Scientist: The target is a bromo domain-containing protein from Bilateria, with this sequence: MYSSYEYSYPHSKEQQPIDPEQLFMTLKNILQQVKSHAAAWPFQKPVDKCEAPDYYDHIKFPMDLKSMQDRLKNRYYVHKRIFTADMTRIFSNCRAYNDPDTEYYKCANTLEKFLHQKLKEFKLLD

The starting binder is: MKLTEKQIEKYAKEIAKAFRKAMKEGGSLSKAFAKYLKKDLSSLDPSYKSMMKLFEKAKKLAEQ

The predicted pose of the binder on its target:
Amino acid sequence: MYSSYEYSYPHSKEQQPIDPEQLFMTLKNILQQVKSHAAAWPFQKPVDKCEAPDYYDHIKFPMDLKSMQDRLKNRYYVHKRIFTADMTRIFSNCRAYNDPDTEYYKCANTLEKFLHQKLKEFKLLD
Amino acid sequence: MKLTEKQIEKYAKEIAKAFRKAMKEGGSLSKAFAKYLKKDLSSLDPSYKSMMKLFEKAKKLAEQ
């Protein structure tokens, strides 16, 4: 049984100017705004496996805003790219599963544009 | 929660009224649907599949 979960990565004073607590609070704010957006309704919680087993045959790496909230609470998002990767996965899964003329596809595009605007506002774009 | 077909029929008719208003005003169906979910269906917490059925049925009704 592995007993060590303590990982100390090297700190470079020139690599990451953002305080870890500041990053956490910023991502919390962004996630709250994304969850409150009118285009977010398709993405609020996991697709029910019992109701849509074929969804999980098509989508190998599911993600949703509730799962992201749980990950944020557990301090999983230690880098901005981990957060944006999960959010991008929500949108790419939606676009892969649904036709481009569906409202769900349009919601993904709308919400992704909103996310990009917030990332720019908080200077989290790469 | 999985909605019954009777619930879907009932709520889709109500949502369709909001969709027709949004269509007439150039508004967003997503905004109308999200508002309805939050206001009138929040306690039921509809499943993903139930929300899809509701949306598609309401849209079809609104387009008649």

Colleague: Every structure here is computed, and every effect on binding is a judgment from a model's scoring of the interface rather than a measurement.

Scientist: The first candidate is A34L. In the binder's second helix, Ala34 rests against the target's Ala38 and Trp41. What does leucine do?

Colleague: It scores below the starting design, and the model gives no reliable placement for the binder. Alanine lets a helix lie close to its partner, so the larger leucine may crowd that fit. The starting design remains the template, meaning the best design so far.

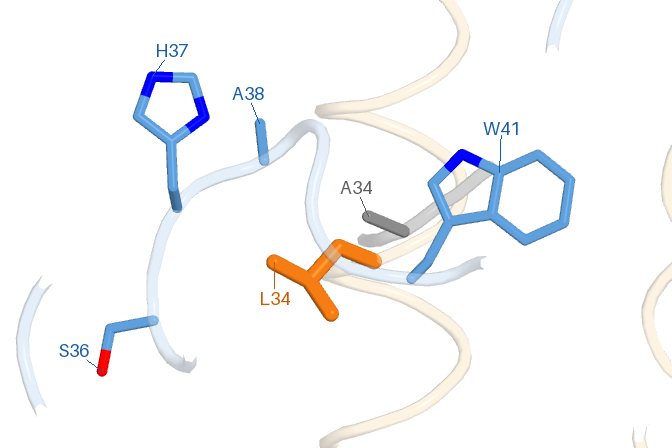
A34L near the target's Ser36, His37, Ala38 and Trp41, with the old side chain gray, the new one orange and target residues blue. The close-ups each come from a single predicted structure, whose polar contacts are dashed; the text counts only contacts that most of the models share.

Scientist: Next door, the binder's Phe33 also leans on the target's Trp41. How does F33L fare?

Colleague: Predicted affinity falls sharply, and the binding arrangement is uncertain. Leucine is still hydrophobic, but it lacks a broad, flat ring, which probably suits the tryptophan surface better.

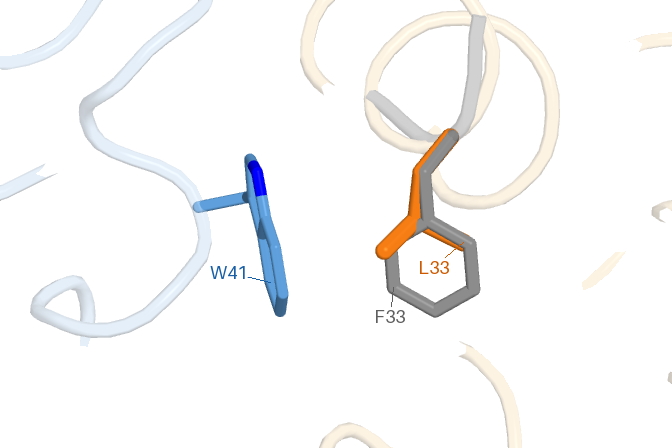
F33L beside the target's Trp41.

Scientist: What about F33Y/M51E? The binder's Phe33 and, from the third helix, Met51 both touch the target's Trp41.

Colleague: The pair scores below the template, with no dependable pose. Adding a hydroxyl and a charge around a largely nonpolar ring could be costly, since polar groups give up water when buried. This candidate can't tell us how much each swap matters.

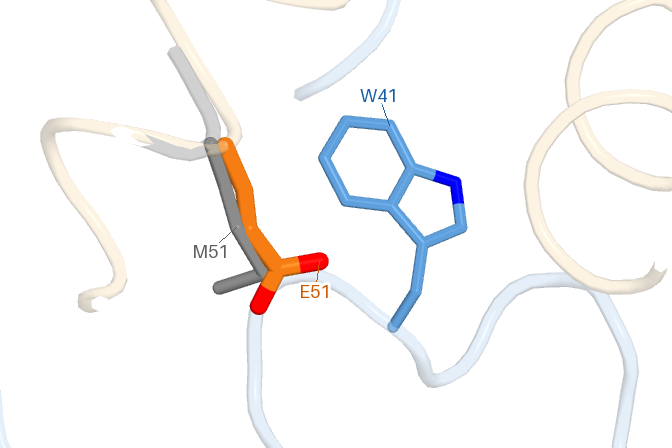
M51E, one of the two swaps, beside the target's Trp41.

Scientist: Then comes P46L/M52E. The binder's Pro46, in a loop, has a backbone hydrogen bond with the target's Lys45. Met52, in the third helix, lies against the target's Tyr104 and has a backbone hydrogen bond with it.

Colleague: Predicted affinity is much lower, and the model can't place the binder with confidence. Losing proline might loosen the loop, and glutamate might be a poor neighbor for the tyrosine ring. Either or both could be responsible.

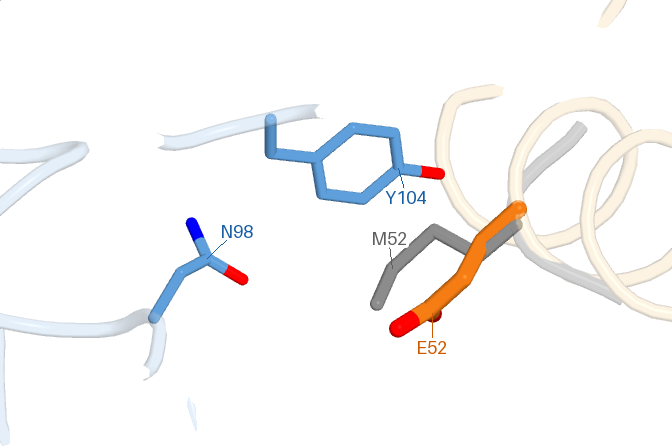
M52E, one of the two swaps, with the target's Asn98 and Tyr104.

Scientist: Back in the second helix, the binder's Lys31 touches the target's Ala38. What happens with K31R?

Colleague: That scores below the template and leaves the pose unsettled. Arginine keeps the positive charge, so charge alone doesn't seem to be enough here.

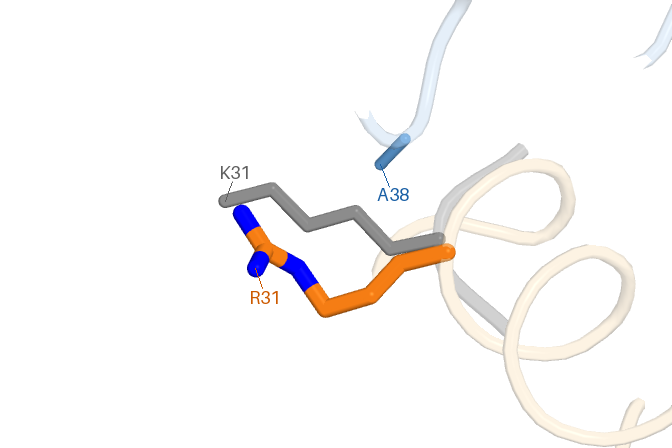
K31R next to the target's Ala38.

Scientist: And K31M, which replaces that same lysine against Ala38 with an uncharged chain?

Colleague: Predicted affinity falls here too, again without a trustworthy pose. Lysine may offer a useful combination of a slender chain and a charged tip, with each replacement keeping only part of it. The contact with Ala38 doesn't itself explain the preference.

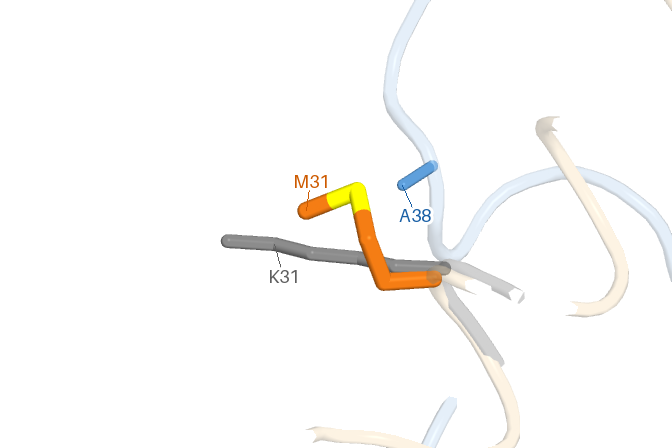
K31M next to the target's Ala38.

Scientist: Now M52R, on its own. It replaces the binder methionine that lies against the target's Tyr104.

Colleague: It scores far above the template and takes its place. Arg52 still packs against Tyr104 and adds a hydrogen bond to the target's Asn98, in a nearby loop. Arginine probably does two jobs: its long chain covers the ring as methionine's did, while its tip donates a hydrogen bond that methionine's side chain cannot.

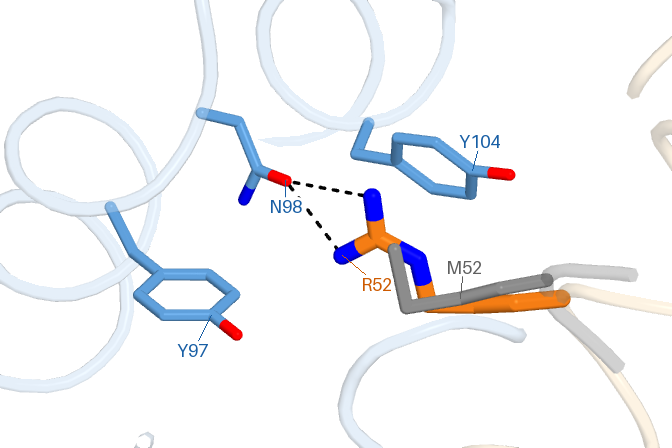
M52R among the target's Tyr97, Asn98 and Tyr104.

Scientist: With the binder's Arg52 now touching Tyr104 and bonding to Asn98, what does R52E do?

Colleague: Predicted affinity drops steeply. Glu52 lies against Tyr104 and has a backbone hydrogen bond with it, but the link to Asn98 is gone and the binder shifts. Hydrogen bonds disappear elsewhere too: from the binder's Ser30 to the target's Glu103, from Lys49 to the backbone of the target's Glu51, and from Glu56 to Tyr104. A shorter, negative side chain seems unable to hold the same arrangement.

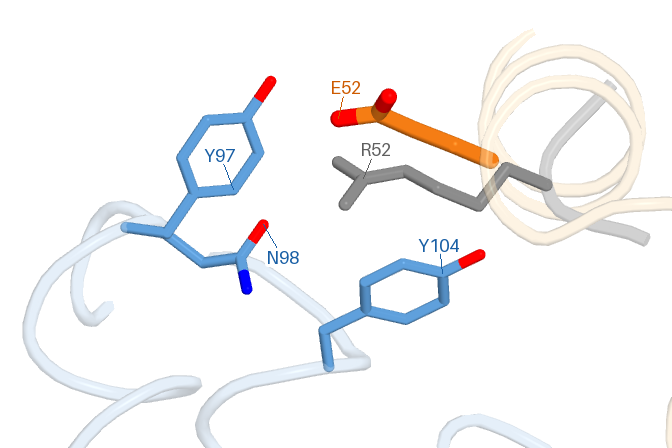
R52E among the target's Tyr97, Asn98 and Tyr104.

Scientist: R52F puts an aromatic ring in place of that arginine, between the same Tyr104 and Asn98. How does it compare?

Colleague: It scores far below the template. Phe52 has packing and a backbone hydrogen bond with Tyr104, but its ring can't bond to Asn98. The binder's Tyr48 picks up a hydrogen bond to Asn98, plus packing and a backbone hydrogen bond with Tyr104, while the binder's Glu56 loses its bond to Tyr104. The gains evidently don't compensate, which suggests that arginine's polar tip matters. Arg52 stays.

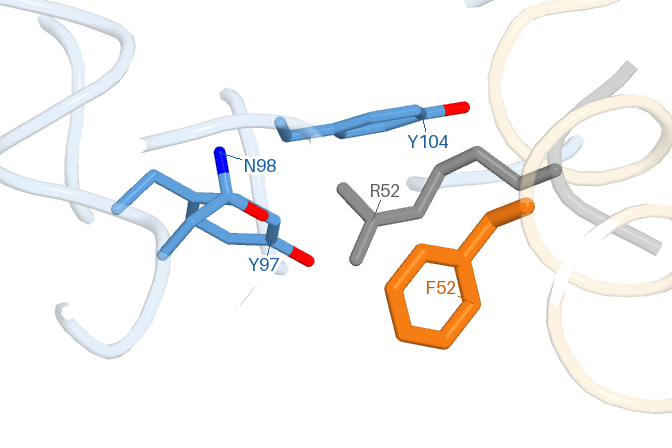
R52F among the target's Tyr97, Asn98 and Tyr104.

Scientist: Next is K49G/E56D, both in the binder's third helix. Lys49 lies against the target's Glu51 and hydrogen bonds to its backbone. Glu56 touches the target's Tyr104 and hydrogen bonds to it.

Colleague: Predicted affinity rises, and this becomes the template. Gly49 now uses its own backbone to bond with the target's Glu51. Asp56 keeps the hydrogen bond to Tyr104, though not the packing. Glycine may allow a closer approach, and the shorter aspartate may hold its bond with less freedom to move. The swaps come together, so neither can take the credit.

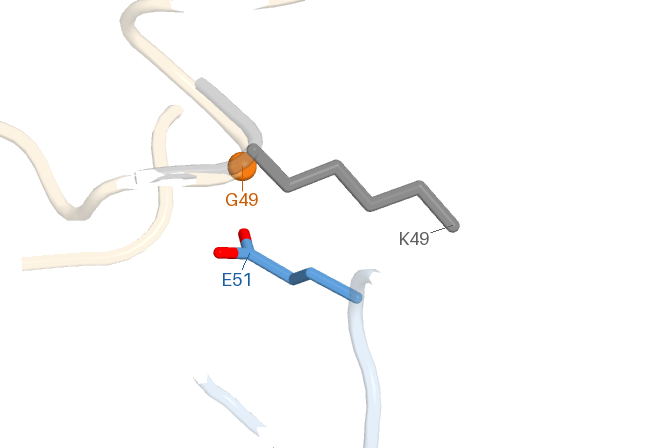
K49G, one of the two swaps, beside the target's Glu51.

Scientist: What about F33Y by itself on this template, where the binder's Phe33 still meets the target's Trp41?

Colleague: Predicted affinity is far lower. Tyr33 still packs against Trp41, and contacts even appear elsewhere: the binder's Tyr48 meets the target's Pro42, and the binder's Ser50 forms a backbone hydrogen bond with the target's Glu51. These contacts don't explain the drop. Perhaps the added hydroxyl is poorly accommodated, as tyrosine otherwise matches phenylalanine.

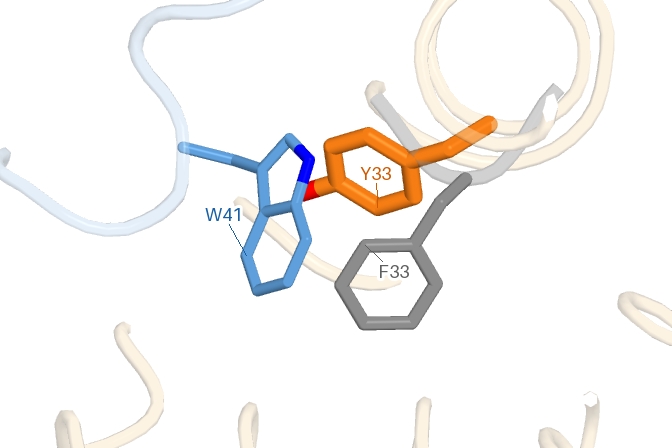
F33Y beside the target's Trp41.

Scientist: The binder's Asp56 hydrogen bonds to the target's Tyr104. How does D56Q score?

Colleague: Far below the template. Gln56 only grazes Tyr104, and the hydrogen bond is lost. Glutamate and aspartate can each make that bond in the models, so the likely preference is for a carboxylate, a stronger acceptor than glutamine's neutral amide.

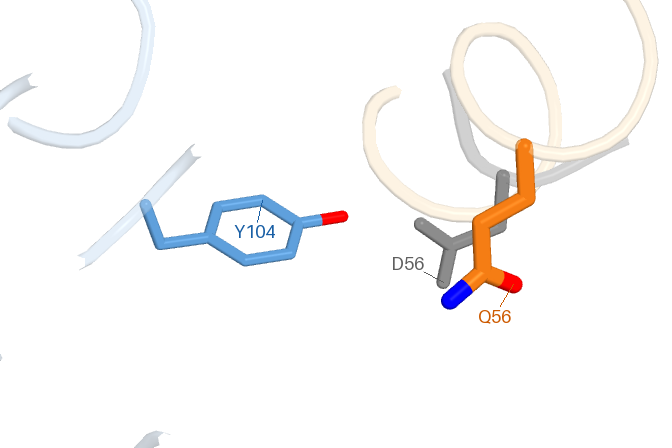
D56Q near the target's Tyr104.

Scientist: At the start of the binder's third helix, Tyr48 rests on the target's Val47. What comes of Y48W?

Colleague: Predicted affinity is higher, so the tryptophan carries forward into a new template. Trp48 keeps the contact with Val47 and also reaches the target's Ala52. Its larger double ring probably covers more of this nonpolar loop surface.

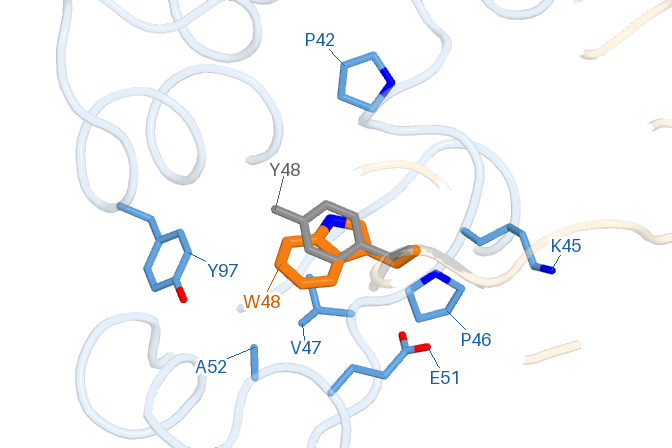
Y48W with the target's Pro42, Lys45, Pro46, Val47, Glu51, Ala52 and Tyr97.

Scientist: Suppose R52E goes into this template. Here the binder's Arg52 bonds to the target's Asn98, and has both packing and a backbone hydrogen bond with Tyr104.

Colleague: The candidate scores far below it, and this time no credible pose emerges. The swaps adopted at binder positions 48, 49 and 56 apparently can't make up for exchanging arginine for an acid.

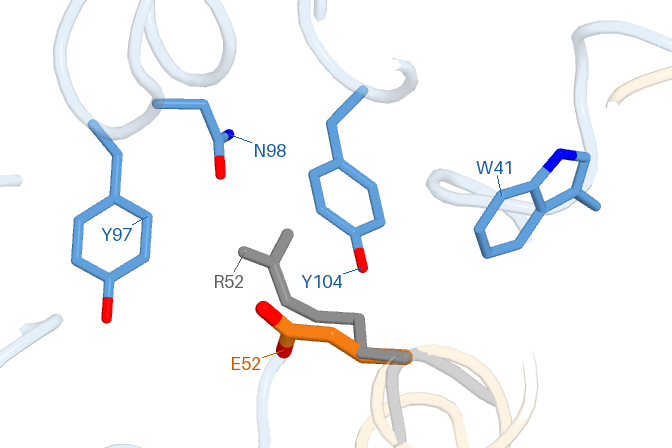
R52E laid onto the earlier design's pose, with the target's Trp41, Tyr97, Asn98 and Tyr104.

Scientist: M1V changes the binder's first residue, a loop methionine that only brushes the target's Lys45. What is the effect?

Colleague: Predicted affinity is essentially unchanged, and the template keeps Met1. Valine makes the same marginal contact, so this end of the chain probably contributes little.

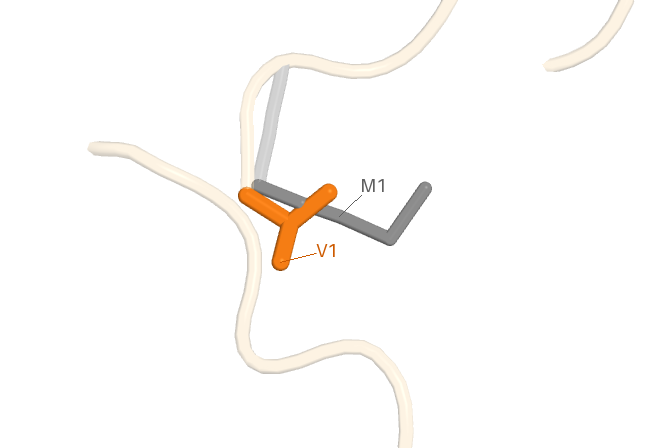
M1V, with no target residue close enough to be drawn.

Scientist: And F33D, putting aspartate where the binder's phenylalanine lies against the target's Trp41?

Colleague: Predicted affinity falls a long way, and the binder has no well-defined placement. Aspartate removes the ring and brings a charge to a nonpolar contact. Taken with leucine and tyrosine, it suggests that this position prefers an aromatic ring with no polar group.

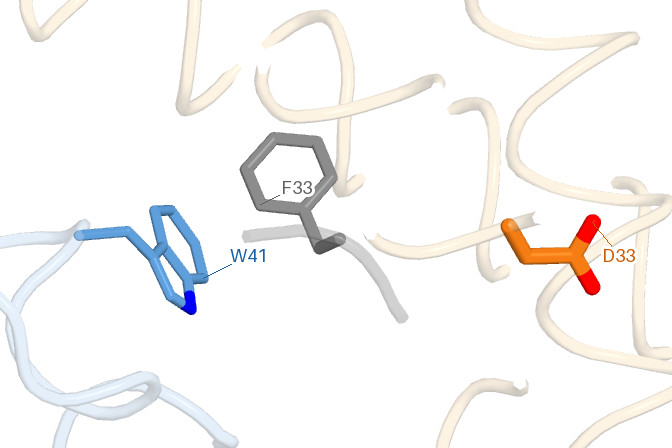
F33D laid onto the earlier design's pose, beside the target's Trp41.

Scientist: Which design is best overall?

Colleague: The one carrying Y48W/K49G/M52R/E56D. It scores far above the start, and its interface is confidently predicted. Its sequence is: MKLTEKQIEKYAKEIAKAFRKAMKEGGSLSKAFAKYLKKDLSSLDPSWGSMRKLFDKAKKLAEQ

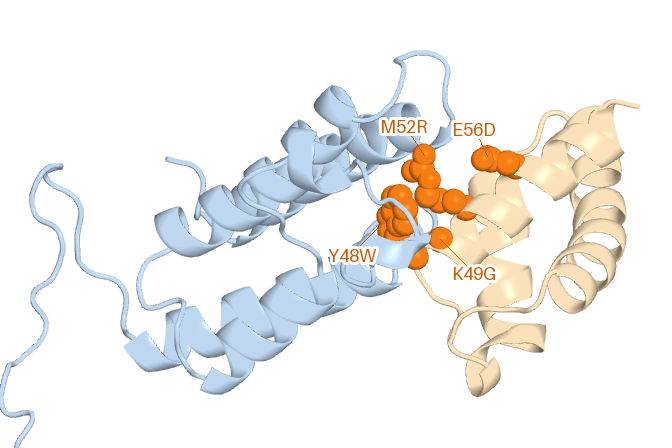
The whole final complex, with the target pale blue, the binder pale orange and the side chains that differ from the start as orange spheres.

Scientist: So what does this target want from a binder?

Colleague: The predictions favor nonpolar cover around the target's Trp41, supplied by the binder's Phe33, Met51 and Phe55. Beside that, they favor a small Ala34 and the original Lys31 against the target's Ala38. The binder's Ser30 bonds to the target's Trp41 and Glu103, while its loop holds the target's Lys45 through Asp45 and Pro46, and Glu51 through Ser47. Of these, only positions 31, 33 and 34 are tested by single swaps.

On the third helix, the clearest preference is for arginine at 52, long enough to lie against the target's Tyr104 and donate a hydrogen bond to Asn98. The predictions also favor a large aromatic at 48, over the target's Val47 and Ala52, and an acid at 56 to bond with Tyr104. Glycine at 49 is supported only together with aspartate at 56.

They argue against leucine at 34, arginine or methionine at 31, a smaller or more polar side chain at 33, glutamate or phenylalanine at 52, and glutamine at 56. Even similar-looking replacements can be costly here, and new contacts don't guarantee higher predicted affinity.